# Substitutions in a minibinder against a truncated hemoglobin

The target was the group 1 truncated hemoglobin of Archangium.

Target sequence: MHATQSLYEQLGGEEMVTKTVNIFYKKVLADPRLRPFFENMDMNRLESMQRAFLSTAFGGPGAYSGRDMRRAHTRLVALGMSDIHFDAVLGHLDGTLEELAVGKPLRDWAQALTESLRKDILGR

Starting binder sequence: SMSIADRGRQKLLEKLASALKYLRKTLAASKGSPWAKETRENIAQLAKIMKYKGISYKEVEDEMKKL

Folding the sequences together gives this model.
């Protein structure tokens, strides 16, 4: 039992991030509250943003600083991204991890870590 | 009979309690190993979130008793 690893490592590392991105991306684009922000974005760019978000939220390699996270979302905030959209993202992340059979304690840990990104993502 | 804002805070409190309970159990299991440092850092990160949101350790610990 290796109890001290980052959430990223406990979830299964980069392989799990890839599985999470694949499900999470579909949920985001299916959500009419979120789709307008992302539907015309280049697919490689969108995937890269989602990997950076998840790696940062889970404490994985390639995590963004708060400054970098703020910069990555500045345009979306200018287009109207707000608390409603962040809350939708939290829900989709929880649902994605649940589909991947991640237990509730780890999902709750992910929720708390993701909540810590709200201020920087929304430019506050 | 809570407001929407109070329900949001209550939901975060429940997530913090769940996570902190897990990490404290993890820390106890890692006593004397090199992994204890990383677990303490993870707990410290949750404490920063608590401070940022104005949520006390007492509130979180009371919530943990319900788990």
């Amino acid at each position: 039992m290796h109890a001290t690893q980052s959430l990223y490592e406990q979830l299964g590392g980069e392989e799990m991030v890839t599985k999470t991105v694949n499900i999470f991306y579909k949920k985001v684009l299916a959500d009419p509250r979120l789709r307008p922000f992302f539907e015309n974005m280049d697919m490689n760019r969108l995937e890269s943003m989602q990997r950076a978000f998840l790696s940062t939220a889970f404490g994985g390699p390639g995590a963004y600083s708060g400054r970098d996270m703020r910069r990555a979302h500045t345009r979306l905030v200018a287009l109207g991204m707000s608390d409603i959209h962040f809350d939708a993202v939290l829900g989709h992340l929880d649902g994605t991890l649940e589909e991947l059979a991640v237990g509730k304690p780890l999902r709750d840990w992910a929720q708390a870590l993701t909540e810590s990104l709200r201020k920087d993502i929304l430019g506050r | 009979s809570m407001s929407i804002a109070d329900r949001g805070r209550q939901k975060l409190l429940e997530k913090l309690a769940s996570a902190l309970k897990y990490l404290r159990k993890t820390l106890a299991a890692s006593k004397g190993s090199p992994w204890a440092k990383e677990t303490r850092e993870n707990i410290a990160q949750l404490a920063k979130i608590m401070k940022y949101k104005g949520i006390s350790y007492k509130e979180v610990e009371d919530e943990m008793k319900k788990l």

Nothing was measured in the laboratory: all structures were computed, and each effect was judged from the predicted interface.

1. Consider Y22F with W35E. Relative to the starting binder, which served as the first reference, predicted affinity was essentially neither raised nor lowered. In binder helix 1, Y22 had hydrogen-bonded to target Q10 and rested against P105, L106 and W109. Phenylalanine, lacking the hydroxyl, kept only P105 and L106. In helix 2, W35 had lain against target T4, whereas glutamate merely grazed Q5. These losses did not explain the unchanged outcome, and neither substitution was kept.

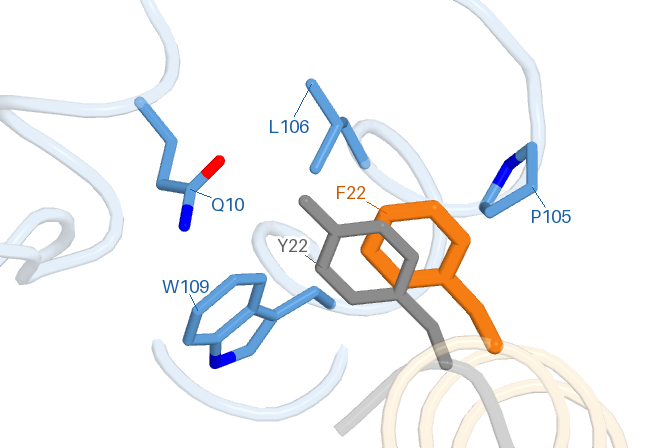
Y22F is shown with the old side chain in gray, the new one in orange, and target Q10, P105, L106 and W109 in blue. In every panel, a dashed line is a polar contact in that particular model; some don't hold up in repeat predictions, and the text doesn't count them.

2. Here T26Q was examined. Predicted binding was diminished. T26, in helix 1, had touched A3 in the target's N-terminal loop. The mutant could not be placed reliably on the target, so the cause remained unclear, and the reference stood.

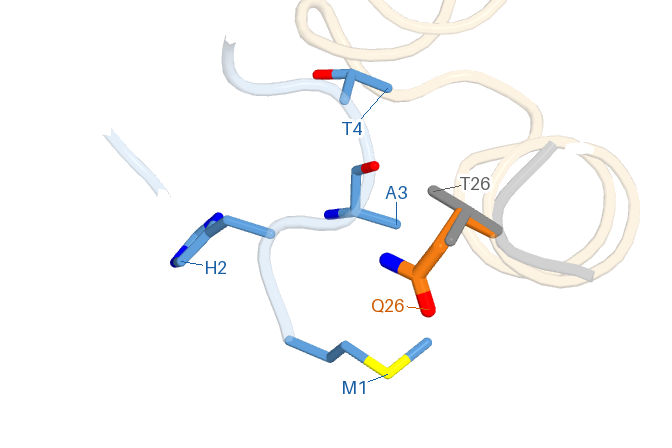
T26Q is shown overlaid on the reference pose, beside target M1, H2, A3 and T4.

3. After L23F and S30Q, both in helix 1, computed affinity was much lower. Binder L23 had packed against target W109, while S30 had no stable partner. The mutant's binding mode was uncertain. A rigid phenyl ring may have crowded the tryptophan, but the substitutions were not tested separately, and both were dropped.

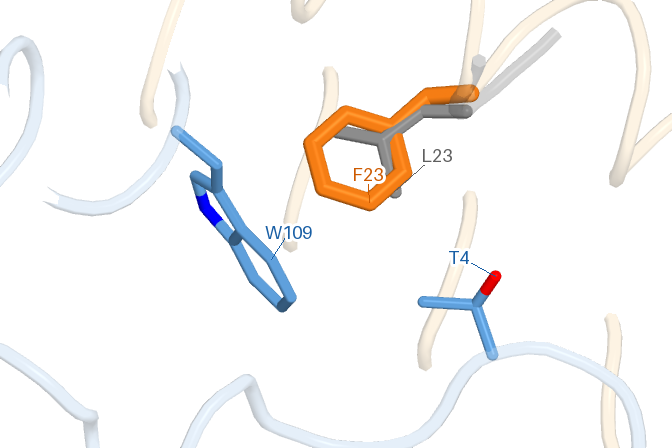
L23F is shown with target T4 and W109.

4. T26Q with W35K, compared with the reference, was predicted to enhance affinity greatly. Binder position 26 exchanged its contact with target A3 for a hydrogen bond to Q10, a natural pairing of two amides. At position 35, lysine gave up the tryptophan's packing on target T4 and only brushed Q5. Since T26Q alone had been unfavorable, W35K made the difference in this background, although its own faint contact did not show how. Removing the bulky indole may have let the target's loop settle differently. This mutant became the reference.

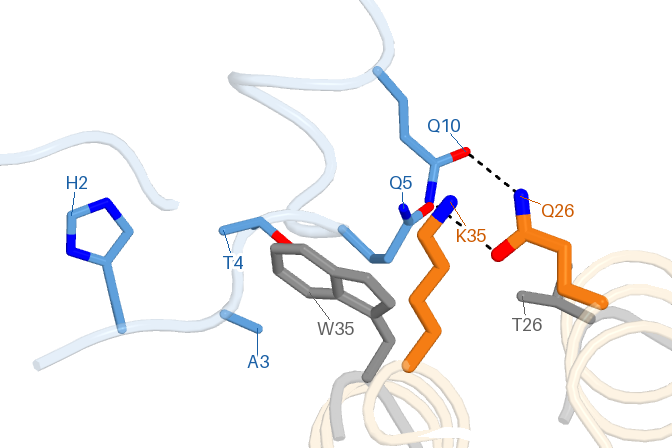
W35K and T26Q are shown with target H2, A3, T4, Q5 and Q10.

5. Consider Q45L, in helix 2. Relative to the new reference, predicted affinity was sharply lowered. Both glutamine and leucine lay against target L113, so the contacts offered no explanation. A hydrophobic partner was evidently not enough to favor leucine, and Q45 was retained.

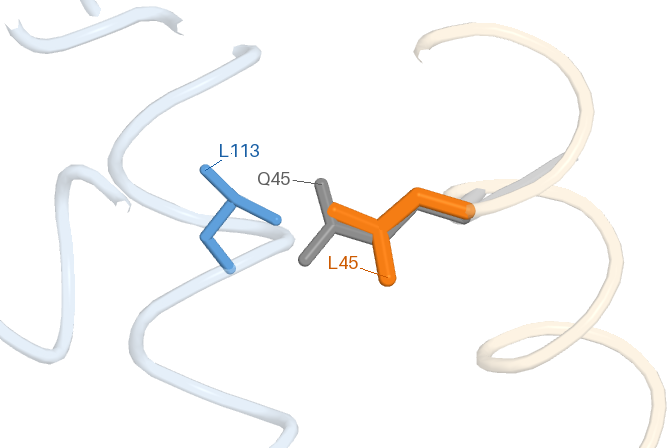
Q45L is shown with target L113.

6. Here N42W and Y52K, both in helix 2, were examined. Modelled binding was greatly diminished. Binder N42 had hydrogen-bonded to the backbone of target Q5 and touched W109. Tryptophan lost that bond while spreading across target S6, G59, W109 and L113. Binder Y52 had leaned on target K119, which the like-charged lysine scarcely reached. Elsewhere, binder Y22 gained contact with target Q10, but binder Q26 lost its bond to that residue, and I49 parted from target A112 and L113. The indole may have wedged the helices out of position, though Y52K could have shared the blame. Neither was kept.

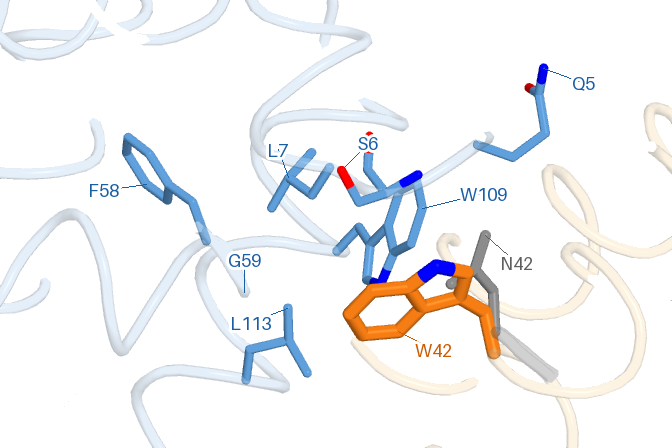
N42W is shown among target Q5, S6, G59, W109 and L113.

7. After S18F and A19E, in helix 1, expected affinity was far lower. Binder S18 had hydrogen-bonded to target D108, and A19 had sat against target W109. No dependable pose emerged for the mutant, which was discarded. Either change was a plausible cause, since phenylalanine could not supply the bond and glutamate brought bulk and charge to a site that had held a methyl group.

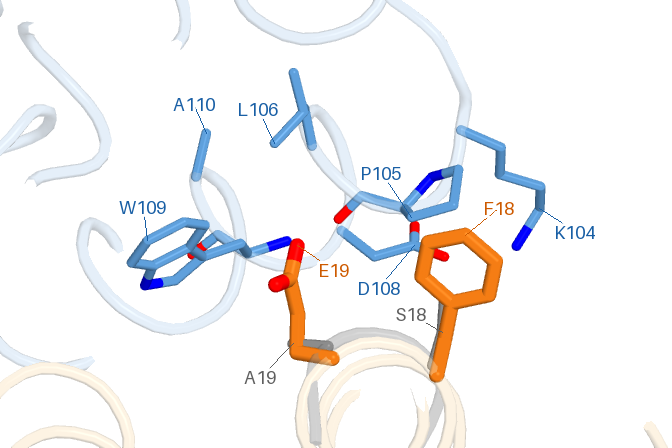
A19E and S18F are shown overlaid on the reference pose, near target K104, P105, D108 and W109.

8. Q26Y, compared with the reference, was predicted to reduce affinity severely. The hydrogen bond to target Q10 disappeared, and tyrosine made only glancing contact with Q5. Binder I49 also lost touch with target A112. The ring apparently could not stand in for the flexible amide, and Q26 stayed.

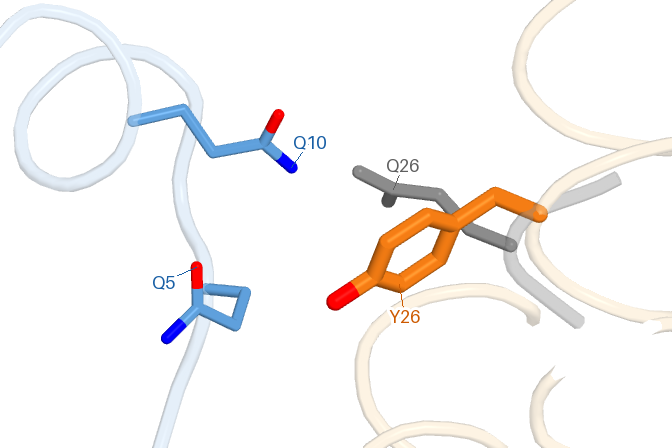
Q26Y is shown with target Q5 and Q10.

9. Consider S18Y. Relative to the reference, computed affinity was steeply lowered. Serine had bonded to target D108, whereas the tyrosine mutant, despite retaining a hydroxyl, had no well-defined placement. Together with mutant 7, this suggested that there was little room for an aromatic ring here. S18 was retained.

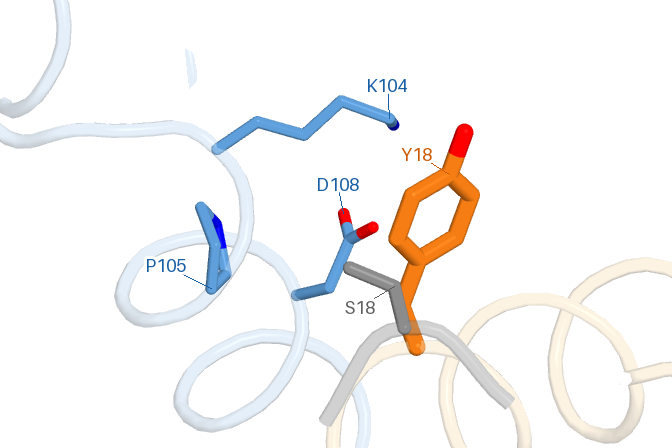
S18Y is shown with target K104, P105 and D108.

10. Here E38S, in helix 2, was examined. Predicted binding was enhanced. Glutamate had hydrogen-bonded to target T4 and packed against Q5, while serine bonded to the backbone of Q5 instead. A short polar side chain seemed well suited to approaching the main chain of this loop. The mutant became the reference.

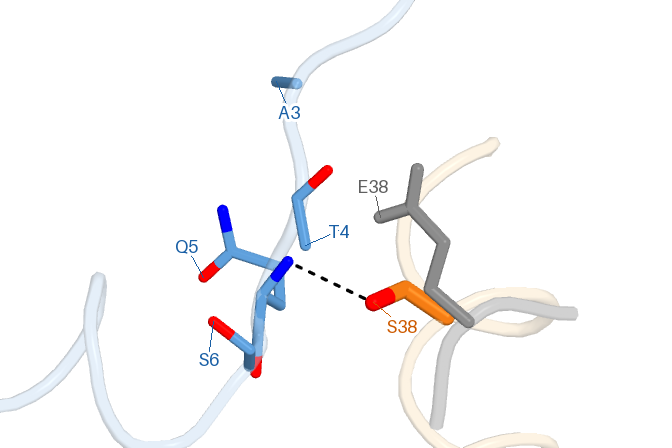
E38S is shown with target A3, T4, Q5 and S6.

11. After L12F and K53A, modelled affinity was much lower. L12, in binder helix 1, had fitted against target A112 and E115, and K53, in helix 2, had formed a salt bridge with the same glutamate. The mutant's position on the target was unresolved. Alanine could not maintain the ion pair, and phenylalanine may have been too large, but their effects could not be separated. Both were dropped.

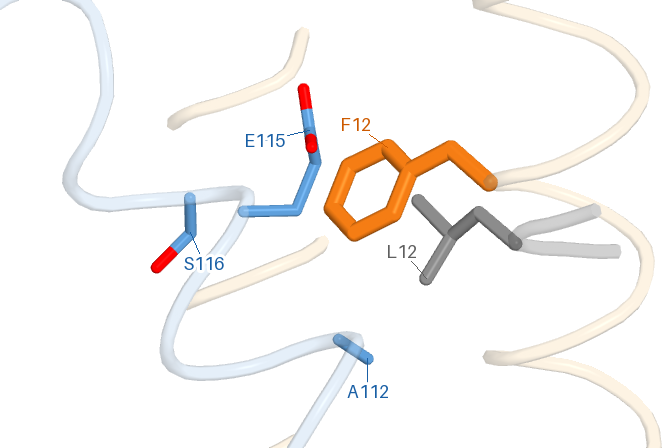
L12F is shown with target A112, E115 and S116.

12. L12H, compared with the reference, was predicted to reduce affinity. Histidine kept the contacts with target A112 and E115 and added a hydrogen bond to the A112 backbone, but binder K53 no longer packed against E115. The new bond perhaps failed to repay the cost of putting a polar ring in place of an aliphatic chain. L12 stayed.

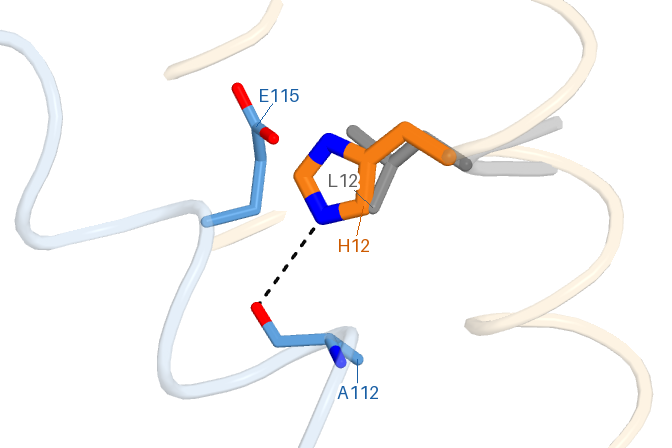
L12H is shown with target A112 and E115.

13. Consider S38Q with K53Q. Relative to the reference, predicted affinity was greatly lowered. Binder Q38 touched target T4 and Q5 but lacked serine's bond to the backbone. Binder Q53, being neutral, lost the salt bridge and only skimmed target E115, S116 and K119. As in mutant 11, removal of K53 accompanied a large decline, but again it was not the only change. The reference stood.

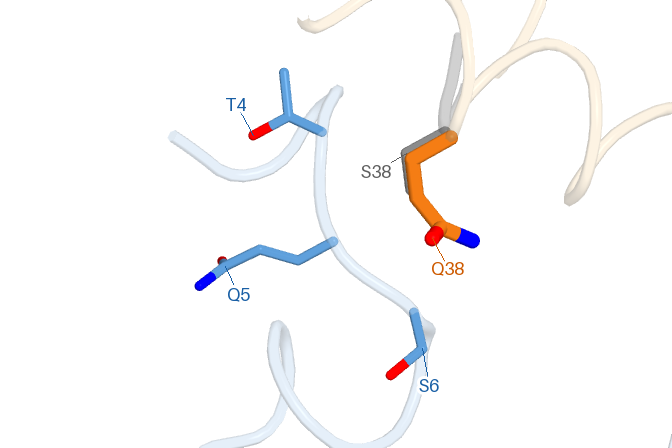
S38Q is shown with target T4, Q5 and S6.

14. Here I49T, in helix 2, was examined. Computed binding was practically unaffected. Isoleucine had rested on target L113 and S116, whereas threonine hydrogen-bonded to the A112 backbone and touched E115. Binder K15 gained a hydrogen bond to target Q111 and left the like-charged K104, but lost its salt bridge to D108. Binder L46 met target W109, while binder L12 parted from target A112. Gains and losses appeared to cancel, and I49 was retained.

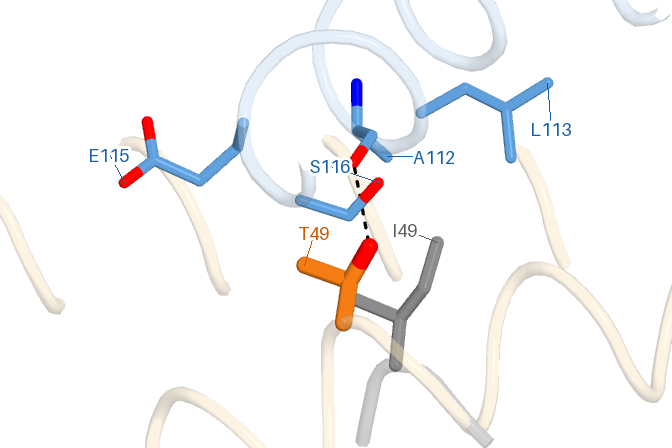
I49T is shown with target A112, L113, E115 and S116.

15. After K15E and Y52R, predicted affinity was about the same. In helix 1, E15 still lay against target D108 and Q111, but the salt bridge to D108 became a meeting of like charges. Relief of the repulsion between binder K15 and target K104 may have compensated. Binder R52 lost the tyrosine's contact with target K119 and only grazed S116. Neither substitution was carried forward.

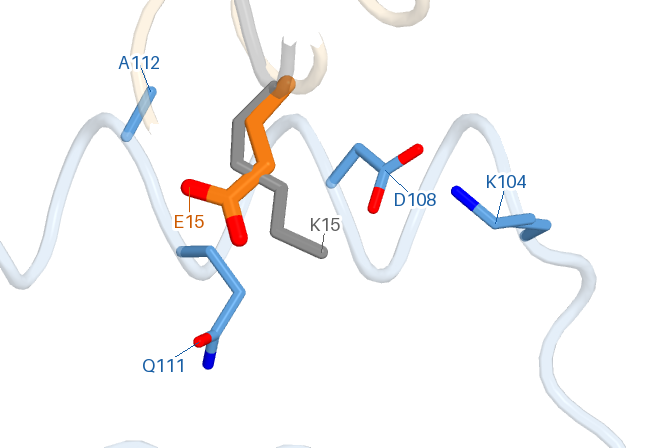
K15E is shown with target K104, D108, Q111 and A112.

16. S38E with M64A, compared with the reference, was predicted to enhance affinity. The restored glutamate bonded to the backbone of target Q5, as serine had, and also packed against that residue. Binder K15 no longer lay near target K104. Position 64, in helix 3, had no persistent target contact before or after. Yet this sequence differed from mutant 4 only by M64A and ranked above it, which pointed to an indirect benefit from alanine, perhaps through the packing of the binder's own helices. Both substitutions were kept.

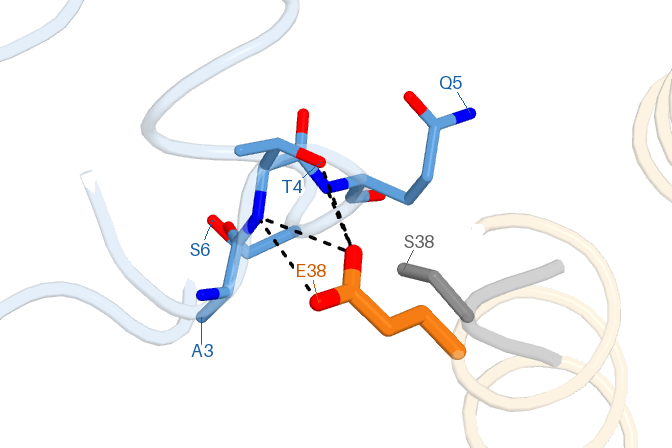
S38E is shown with target A3, T4, Q5 and S6.

Mutant 16 was the best overall. It differed from the start by T26Q, W35K and M64A, and was predicted to bind far better, with a confidently modelled interface.

Final binder sequence: SMSIADRGRQKLLEKLASALKYLRKQLAASKGSPKAKETRENIAQLAKIMKYKGISYKEVEDEAKKL

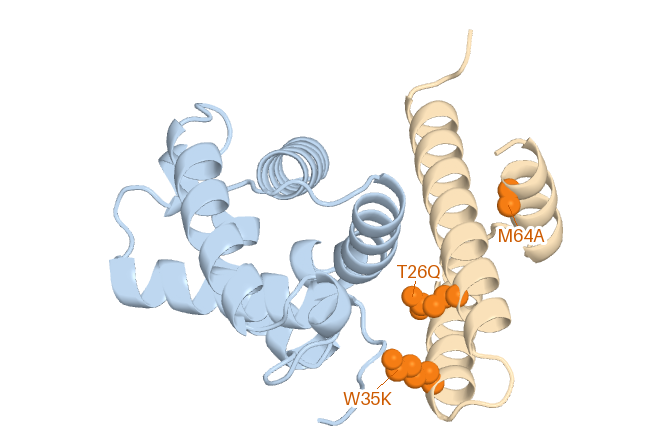
The final complex is shown with the target in pale blue, the binder in pale orange, and the side chains that differ from the start as orange spheres.

The predictions favored a binder that laid compact nonpolar side chains along the target's helical surface, with L12 and L16 on target A112, and A19 and L23 on target W109. Around these they favored polar partners: a small S18 for target D108, Y22 and Q26 for target Q10, and N42 with E38 or S38 for the backbone of target Q5. A positive K53 opposite target E115 appeared valuable, though it was never changed alone. Lysine was preferred to tryptophan at binder position 35 when Q26 was present, as was alanine to methionine at 64. Binder positions 15, 22, 49 and 52 each tolerated a change in at least one mutant.

The predictions argued against tyrosine at binder positions 18 and 26, histidine at 12 and leucine at 45. Less certainly, because the evidence came from paired substitutions, they also disfavored large aromatic rings at 12, 23 and 42 and glutamate at 19.